Designing a nanobody against bacterial adenosylmethionine decarboxylase

This site on bacterial adenosylmethionine decarboxylase mixes acidic, basic and oily side chains. Covering oily surface is usually favorable, but covering a charge strips away its water, a cost the binder must repay with polar partners.

The target sequence: MDKEKIKLSGFNNLTKVLSFNLYDFCITLDDEQKGRYVSYIHDKYNASKITEISKEIVKRIDANILSVSAQDYDPVGASAMVLMSDVKGGGNPIPSTQVSMHLDKSHITVHTYPDAADPDGICSFRVDIDISTCGEIIPLDSINYLFEAFECDVVYIDYVVRGYTRLADGRKIYNDHHFNSILDFIKPEIKRNYTFLSDINMPQDNTWQTKMMIKELGPENYLLNPEDISHPDVQNKMKLLREEMKEVYHMIH

The starting nanobody: EVQLVESGGGLVQPGGSLRLSCAASGRTFIVRLMAWFRQAPGQEREFVAGIHLRLRITLYADSVRGRFTNSRDNSKNTLYLQMNSLRAEDTAVYYCAATDEFVLEAAKNPGDLDYWGQGTLVTVSS

The predicted pose of the binder on its target:
């Protein structure tokens, strides 16, 4: 059943913010593999690649790109920012240094944080994705793509609606889209892979939050080389990985 | 790189069943999507089924939905295609394919698939 969207007229000043924060883990058996992991993450999620992902998000939420800024960091990590609009043929492109000063435009930011510093070889890749929109755009429409684009082991999703708009008769409304939970936007075939720690739904405050952790997968999903599955350290490393996942999932040491 | 080897093709009567296998080897950790295609004589390759390996989400061509099932044996690094209620029009060479693309719809387009097997022949004949 499609979620009914209230049709709007006049100036629309609703703000809708989606935060999608994920962790992707890998086990490594020695320092050489830690180096290969970092190279793999850079090859897969460098500034150019996360820009491509951000542009696909824009397409999925039916927005238009105004400008793009992205960079790779030394020694690791990347970021991208996309300024966007729901208006076809938008204004002139805004230089990237000026984008952060314009509060009436929509944007996407992506930041990546590869971490191979764990002495036990449990490497992680954290990505913070923020989609801030105005008007009729519904950033929740991008969620299924985010699950496809990243190998999400642990996910935090926050959604907030602020401000109001007016109907044709002048009445204010504080949300143009009615739903029960962020989970309503996630395909059933994706959801079945996850355990949910929390599904907090406060529609009276236009605030929703979901925390998810992937159900246990075999070690072949976390190894750089599938042939390492018989290595004697793998089972202990899988135990350490599961402990690390629980730690970040609960945010408790 | 990634190598794919199909097996399990053969001759079967209409209404029968067959199970195809695709064994993957090499740098398989880069593969996110796998797909089955088929090609009948004189025809272009036709999408049959696709799978997102981590999420285990499957996509089927309308012509095979309900009759064919993708599955994976993680311990054997093998993709299976269970084909039931076979029909004469299912006769084709079946190919396994793979890519590091991450949008499942890309599995429908042969141009988006980087690695291909040699194929296995399925003949459905009375």
């Amino acid at each position: 059943m499609d979620k009914e969207k209230i049709k709007l007229s006049g100036f629309n000043n609703l703000t809708k913010v989606l935060s999608f924060n994920l962790y992707d883990f890998c086990i490594t058996l020695d320092d050489e593999q830690k180096g290969r992991y970092v190279s793999y993450i850079h090859d897969k999620y460098n500034a150019s690649k996360i820009t491509e992902i951000s542009k696909e998000i824009v397409k999925r939420i039916d927005a238009n790109i105004l400008s793009v800024s992205a960079q790779d960091y030394d020694p690791v990590g990347a970021s991208a920012m996309v300024l966007m609009s729901d208006v076809k043929g938008g204004g002139n492109p805004i230089p990237s240094t000026q984008v952060s000063m314009h509060l009436d435009k929509s944007h996407i930011t992506v930041h990546t944080y590869p971490d191979a510093a764990d002495p036990d070889g449990i490497c992680s890749f954290r990505v913070d994705i923020d989609i801030s929109t105005c008007g009729e755009i519904i950033p929740l429409d991008s969620i299924n793509y985010l699950f496809e684009a990243f190998e999400c082991d642990v996910v935090y999703i926050d959604y907030v609606v602020r401000g109001y708009t007016r109907l044709a008769d002048g009445r204010k409304i504080y949300n143009d889209h009615h739903f029960n939970s962020i989970l309503d936007f996630i395909k059933p075939e994706i959801k079945r892979n996850y355990t949910f720690l929390s599904d907090i739904n406060m529609p009276q405050d236009n605030t929703w939050q979901t925390k998810m952790m992937i159900k246990e997968l075999g070690p072949e999903n976390y190894l750089l080389n599938p042939e390492d599955i018989s290595h004697p350290d793998v089972q202990n490393k899988m135990k350490l990985l599961r402990e690390e996942m629980k730690e970040v999932y609960h945010m408790i040491h | 790189e990634v190598q794919l080897v199909e097996s399990g093709g053969g001759l079967v009567q209409p209404g029968g069943s067959l199970r195809l296998s695709c064994a993957a080897s090499g740098r398989t950790f880069i593969v996110r999507l796998m797909a089955w295609f088929r090609q009948a004589p004189g025809q272009e390759r036709e999408f049959v089924a696709g799978i997102h390996l981590r999420l285990r989400i499957t996509l089927y061509a309308d012509s095979v939905r309900g009759r064919f099932t993708n599955s994976r044996d993680n311990s054997k690094n093998t993709l299976y295609l269970q084909m039931n209620s076979l029909r004469a029009e299912d006769t084709a060479v079946y190919y396994c394919a793979a890519t590091d693309e991450f949008v499942l719809e890309a599995a429908k387009n042969p141009g988006d698939l980087d690695y291909w097997g040699q194929g296995t022949l399925v003949t459905v004949s009375s």

All structures and binding effects here are computed, not measured. Residues are numbered sequentially along each chain, without an antibody numbering scheme. Each variant is made from, and compared with, the template, the best design so far.

Does mutating the binder's Ile30 to Gly, in CDR1, weaken or strengthen its grip? Prediction: it strengthens it. Ile30 rests against the target's Tyr40, whereas Gly30 only grazes Tyr40 and Lys44, and the neighboring binder residue Phe29 now also reaches target Cys26. Removing the side chain may let the loop settle. This variant becomes the template.

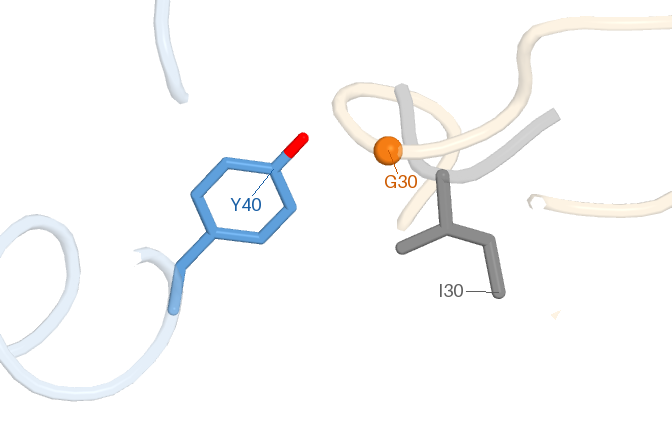
Ile30 to Gly near target Tyr40, with the old side chain in gray, the new in orange and target residues in blue. Each close-up shows one of several predicted models, with close polar atoms joined by dashes; a bond that most other predictions lack is treated as absent in the text.

In what direction, if any, does Phe29 to Ala move binding? Prediction: sharply downward. The Phe29 ring lies against the target's Cys26, Tyr40, Leu223 and Leu224, and with Ala the binder cannot be placed reliably. A methyl group is probably too small for this hydrophobic patch.

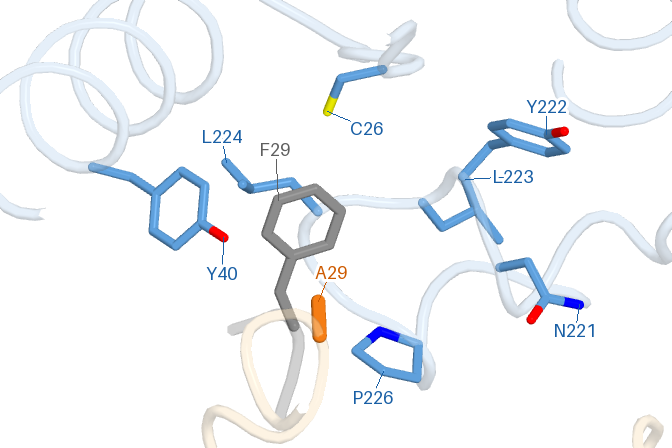
Phe29 to Ala, overlaid on the template's pose, with target Cys26, Tyr40, Leu223 and Leu224.

Does the nanobody bind better or worse with Phe29 to Tyr, Arg32 to Ala and, in CDR3, Phe102 to Ser? Prediction: worse. Tyr29 keeps the ring's contacts. Ala32 gives up Arg32's hydrogen bonds to target Tyr45 and the Ala149 backbone, and its salt bridge to Glu151. Ser102 trades packing on target Ile53 and Ala149 for a hydrogen bond to the Glu148 backbone. Losing Arg32 is a plausible cause, but the three effects cannot be separated.

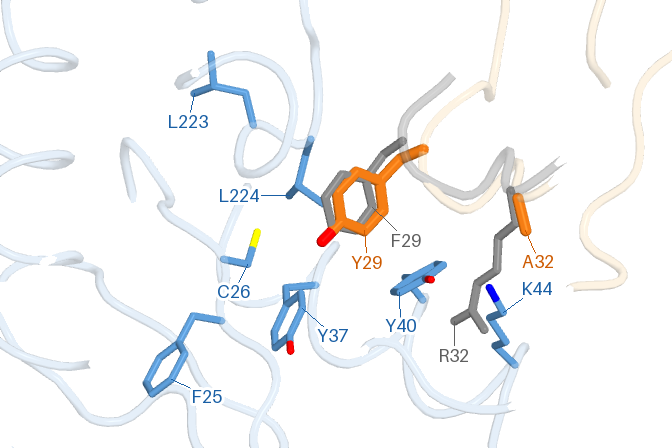
Phe29 to Tyr and Arg32 to Ala, with target Cys26, Tyr40, Lys44, Leu223 and Leu224.

Does Leu55 to Gln, in CDR2, loosen or tighten the grip? Prediction: it loosens it greatly. Leu55 nestles against target Glu148 and Ile190 while its backbone hydrogen-bonds to Asn193. The variant has no dependable pose, perhaps because a polar amide is a poor substitute for leucine's close packing.

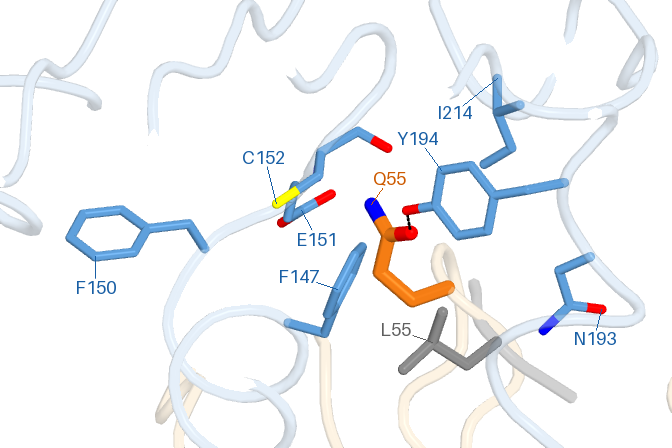
Leu55 to Gln, with target Phe147, Asn193 and Tyr194.

Which way does binding move with Leu55 to Phe, plus Glu101 to Asp and Val103 to Ile in CDR3? Prediction: far downward. In the template, Glu101 has no lasting target contact and Val103 leans on target Tyr145. The variant gives no trustworthy complex. Larger side chains at 55 or 103 may crowd the interface, though no mutation is isolated.

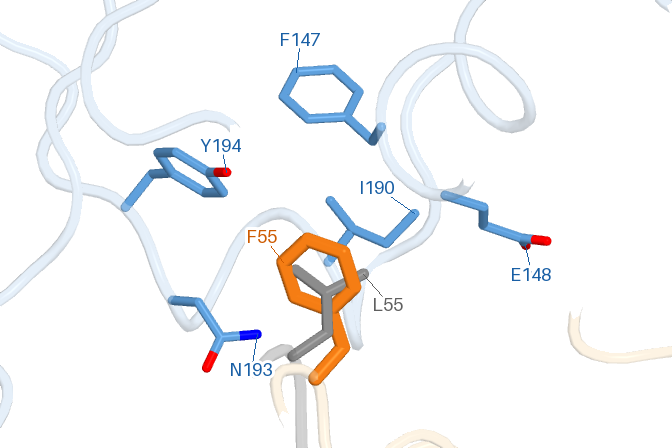
Leu55 to Phe, with target Phe147, Glu148, Ile190 and Asn193.

Is binding better or worse after Arg56 to Phe, in CDR2? Prediction: worse. Arg56 merely brushes target Arg192 and Leu217, and Phe56 does little more, also grazing Asn193. These contacts do not explain the loss.

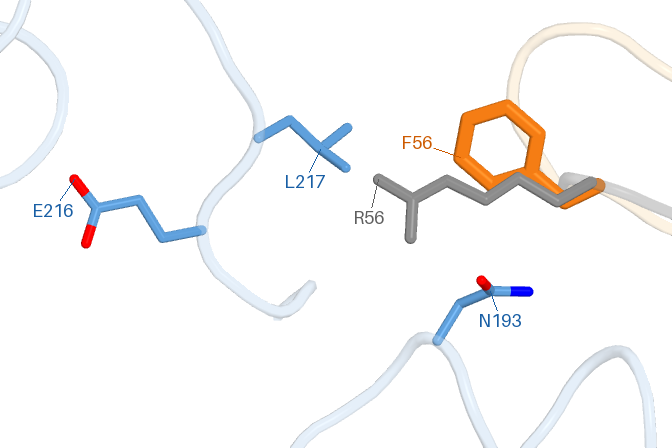
Arg56 to Phe, with target Asn193, Glu216 and Leu217.

Does Arg32 to Leu weaken or strengthen the hold on the target? Prediction: it weakens it severely, leaving no credible pose. Leucine cannot reproduce arginine's bonds to target Tyr45, Ala149 and Glu151. The variant containing Ala32 loses less, so branched, oily bulk among these polar groups may carry an extra cost.

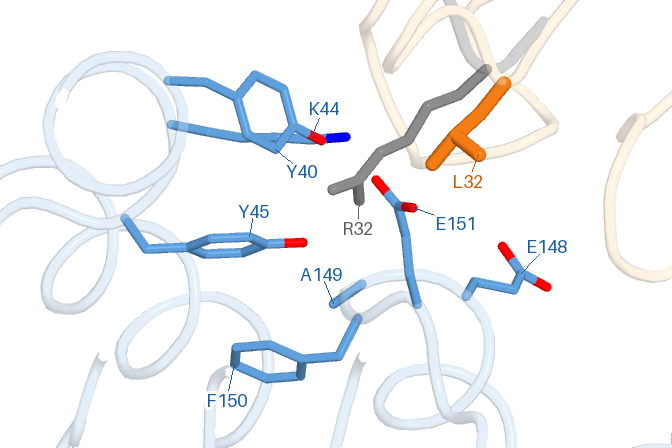
Arg32 to Leu, with target Lys44, Tyr45, Ala149 and Glu151.

Where, if anywhere, does Gly30 to Asn shift binding? Prediction: steeply downward. Gly30 scarcely meets the target, while Asn30 forms a backbone hydrogen bond to target Lys44, so an added bond is no guarantee of gain. Since Ile also trails Gly, this position may need glycine's small size or backbone freedom.

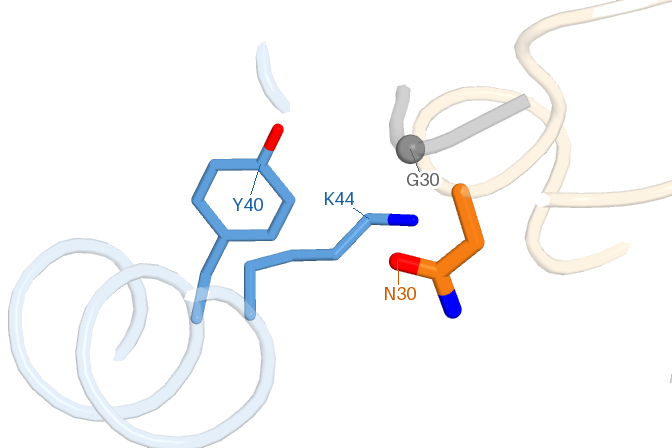
Gly30 to Asn, with target Tyr40 and Lys44.

Would the nanobody bind better or worse after His52 to Arg, in CDR2? Prediction: better. His52 hardly reaches target Glu148, whereas Arg52 hydrogen-bonds to its backbone and forms a salt bridge with Glu151. The binder's Arg54 also gains a salt bridge to target Asp24. A long, positive side chain seems well matched to this acidic area, and the variant becomes the template.

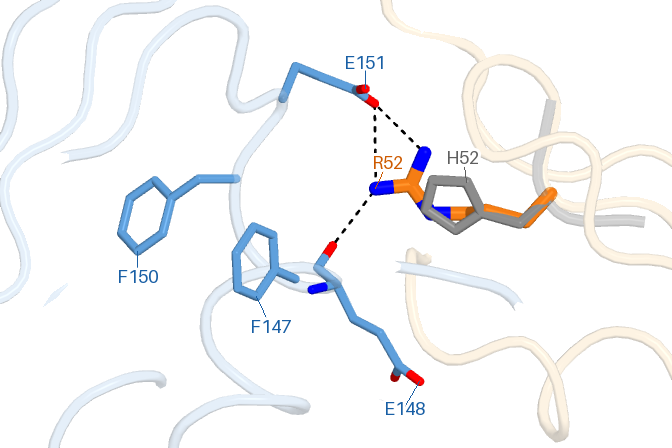
His52 to Arg, with target Glu148, Phe150 and Glu151.

Do Arg27 to Asp and Phe29 to Leu in CDR1, together with Arg52 to His, weaken or strengthen the grip? Prediction: they weaken it greatly. Asp27 removes a like-charge pairing with target Arg36 but finds no partner. Leu29 keeps target Tyr40 and Leu224 but loses Cys26 and Leu223, and His52 lacks the bridge to Glu151. Undoing Arg52 probably contributes, and the missing ring may too.

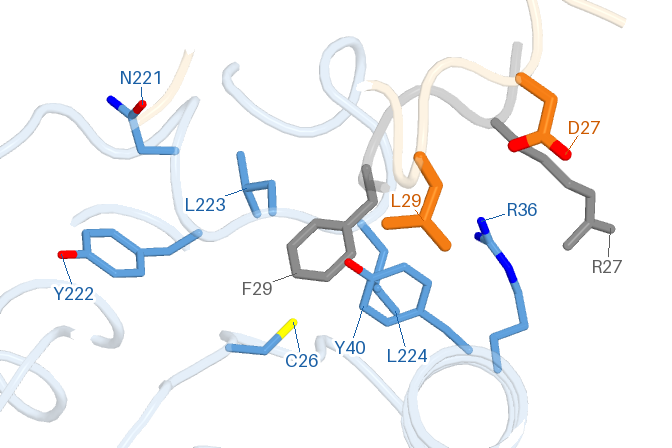
Phe29 to Leu and Arg27 to Asp, with target Cys26, Arg36, Tyr40, Leu223 and Leu224.

In what direction, if any, does Arg32 to Lys move binding? Prediction: downward. Lys32 keeps the charge, bridging to target Glu151 and hydrogen-bonding to Tyr40, but loses arginine's bonds to Tyr45 and the Ala149 backbone. In this template, those bonds may be the more valuable ones.

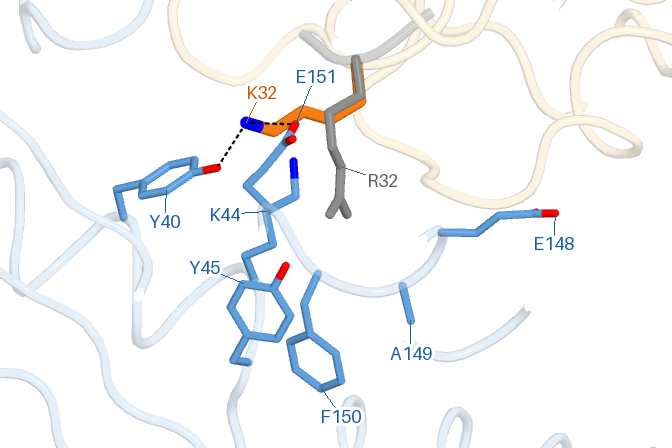
Arg32 to Lys, with target Tyr40, Tyr45, Ala149 and Glu151.

Is binding better or worse after Phe102 to Gly? Prediction: better. Phe102 presses on target Tyr145, Glu148 and Ala149, while Gly102 only skims Glu148. Yet backbone hydrogen bonds appear elsewhere, linking binder Arg52 to target Phe150, Arg54 to Asn221, and Asp100 to Lys44. The ring may keep the loops from seating fully. This variant becomes the template.

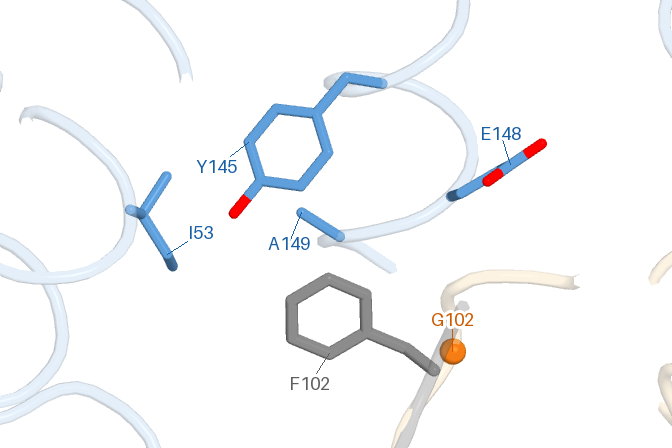
Phe102 to Gly, with target Ile53, Tyr145, Glu148 and Ala149.

With Gly102 in place, does Arg32 to Lys weaken or strengthen the grip? Prediction: neither, it is essentially unchanged. Lys32 loses the Ala149 hydrogen bond and Glu151 salt bridge, but this time keeps the bond to target Tyr45 and lies against Phe150 and Glu151. A mutation's effect can depend on its surroundings. The template keeps Arg32.

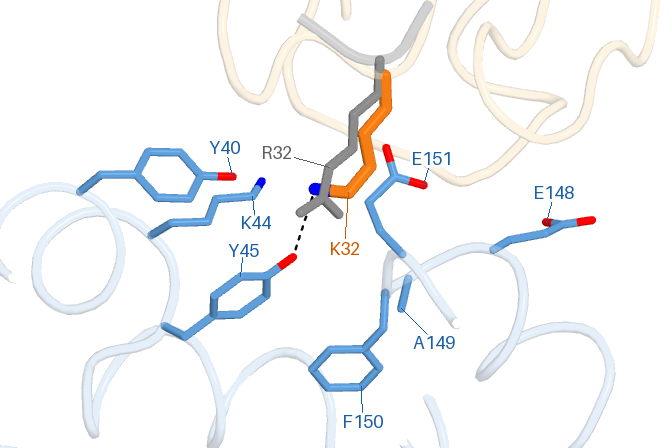
Arg32 to Lys in the Gly102 template, with target Tyr45, Ala149, Phe150 and Glu151.

Which way does binding move when Arg32 to Lys joins Leu104 to Arg and Ala106 to Lys in CDR3? Prediction: upward. Lys32 sits as it just did. Arg104 retains leucine's packing and backbone hydrogen bond with target Glu148 and adds salt bridges to Glu148 and Glu189, despite nearby Lys187. Neither Ala106 nor Lys106 touches the target consistently. Lys32 alone is neutral, so the CDR3 pair appears responsible, with Arg104 the likelier contributor. All three enter the template.

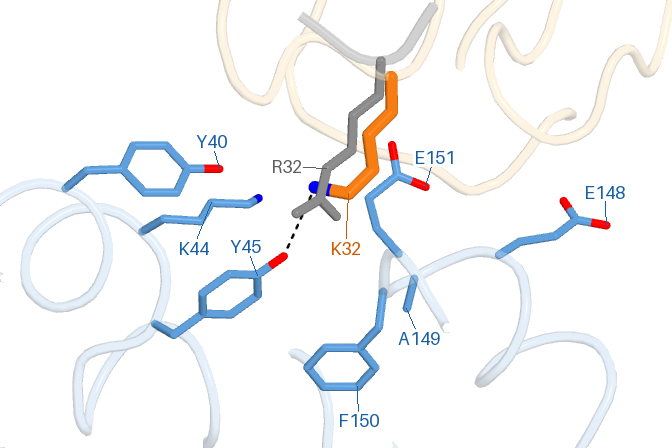
Arg32 to Lys, one of this variant's mutations, with target Tyr45, Phe150 and Glu151.

Would the nanobody now bind better or worse after Lys32 to Arg? Prediction: neither, it should be similar. Arg32 keeps the hydrogen bond to target Tyr45 and regains the one to the Ala149 backbone, but loses packing on Phe150 and sits near the like charge of Lys44. These effects may cancel, and Lys32 stays.

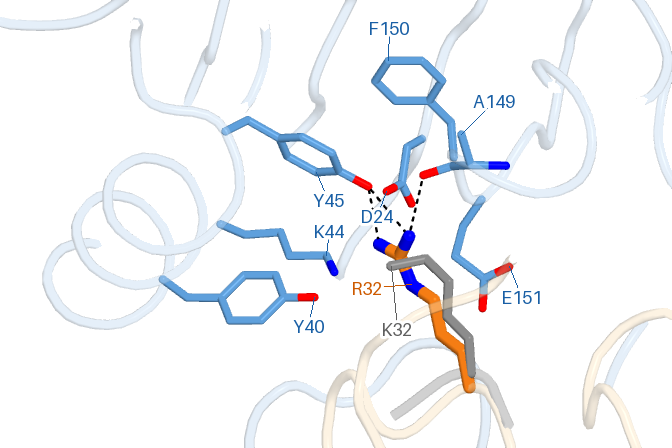
Lys32 to Arg, with target Lys44, Tyr45, Ala149 and Glu151.

The best design overall carries Ile30 to Gly, Arg32 to Lys, His52 to Arg, Phe102 to Gly, Leu104 to Arg and Ala106 to Lys. It is predicted to bind far better than the start, with a confidently modelled interface.

Its sequence: EVQLVESGGGLVQPGGSLRLSCAASGRTFGVKLMAWFRQAPGQEREFVAGIRLRLRITLYADSVRGRFTNSRDNSKNTLYLQMNSLRAEDTAVYYCAATDEGVREKAKNPGDLDYWGQGTLVTVSS

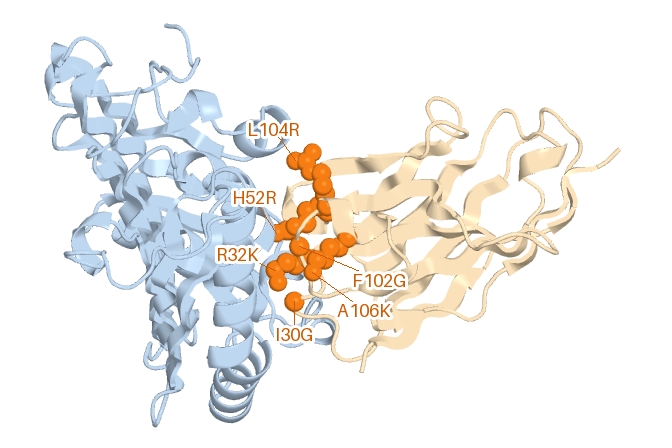
The final complex, with the target pale blue, the binder pale orange and the side chains that differ from the start as orange spheres.

For this target, the predictions favor an aromatic ring at binder position 29, against the target's Cys26, Tyr40, Leu223 and Leu224, and leucine at 55, beside Glu148 and Asn193. They favor positive side chains facing the target's acids: Arg52 at Glu151, the retained Arg54 at Glu151 and Asp153, and probably Arg104 at Glu148 and Glu189. Position 32 suits Arg or, in the later templates, Lys, bonded to target Tyr45. Binder Asp100 and Val103, never mutated alone, meet target Lys44 and Tyr145.

The predictions also favor glycine at binder positions 30 and 102, where larger residues touch more of the target yet fare worse. They argue against Ala at 29, Asn at 30, Leu at 32, Gln at 55 and Phe at 56.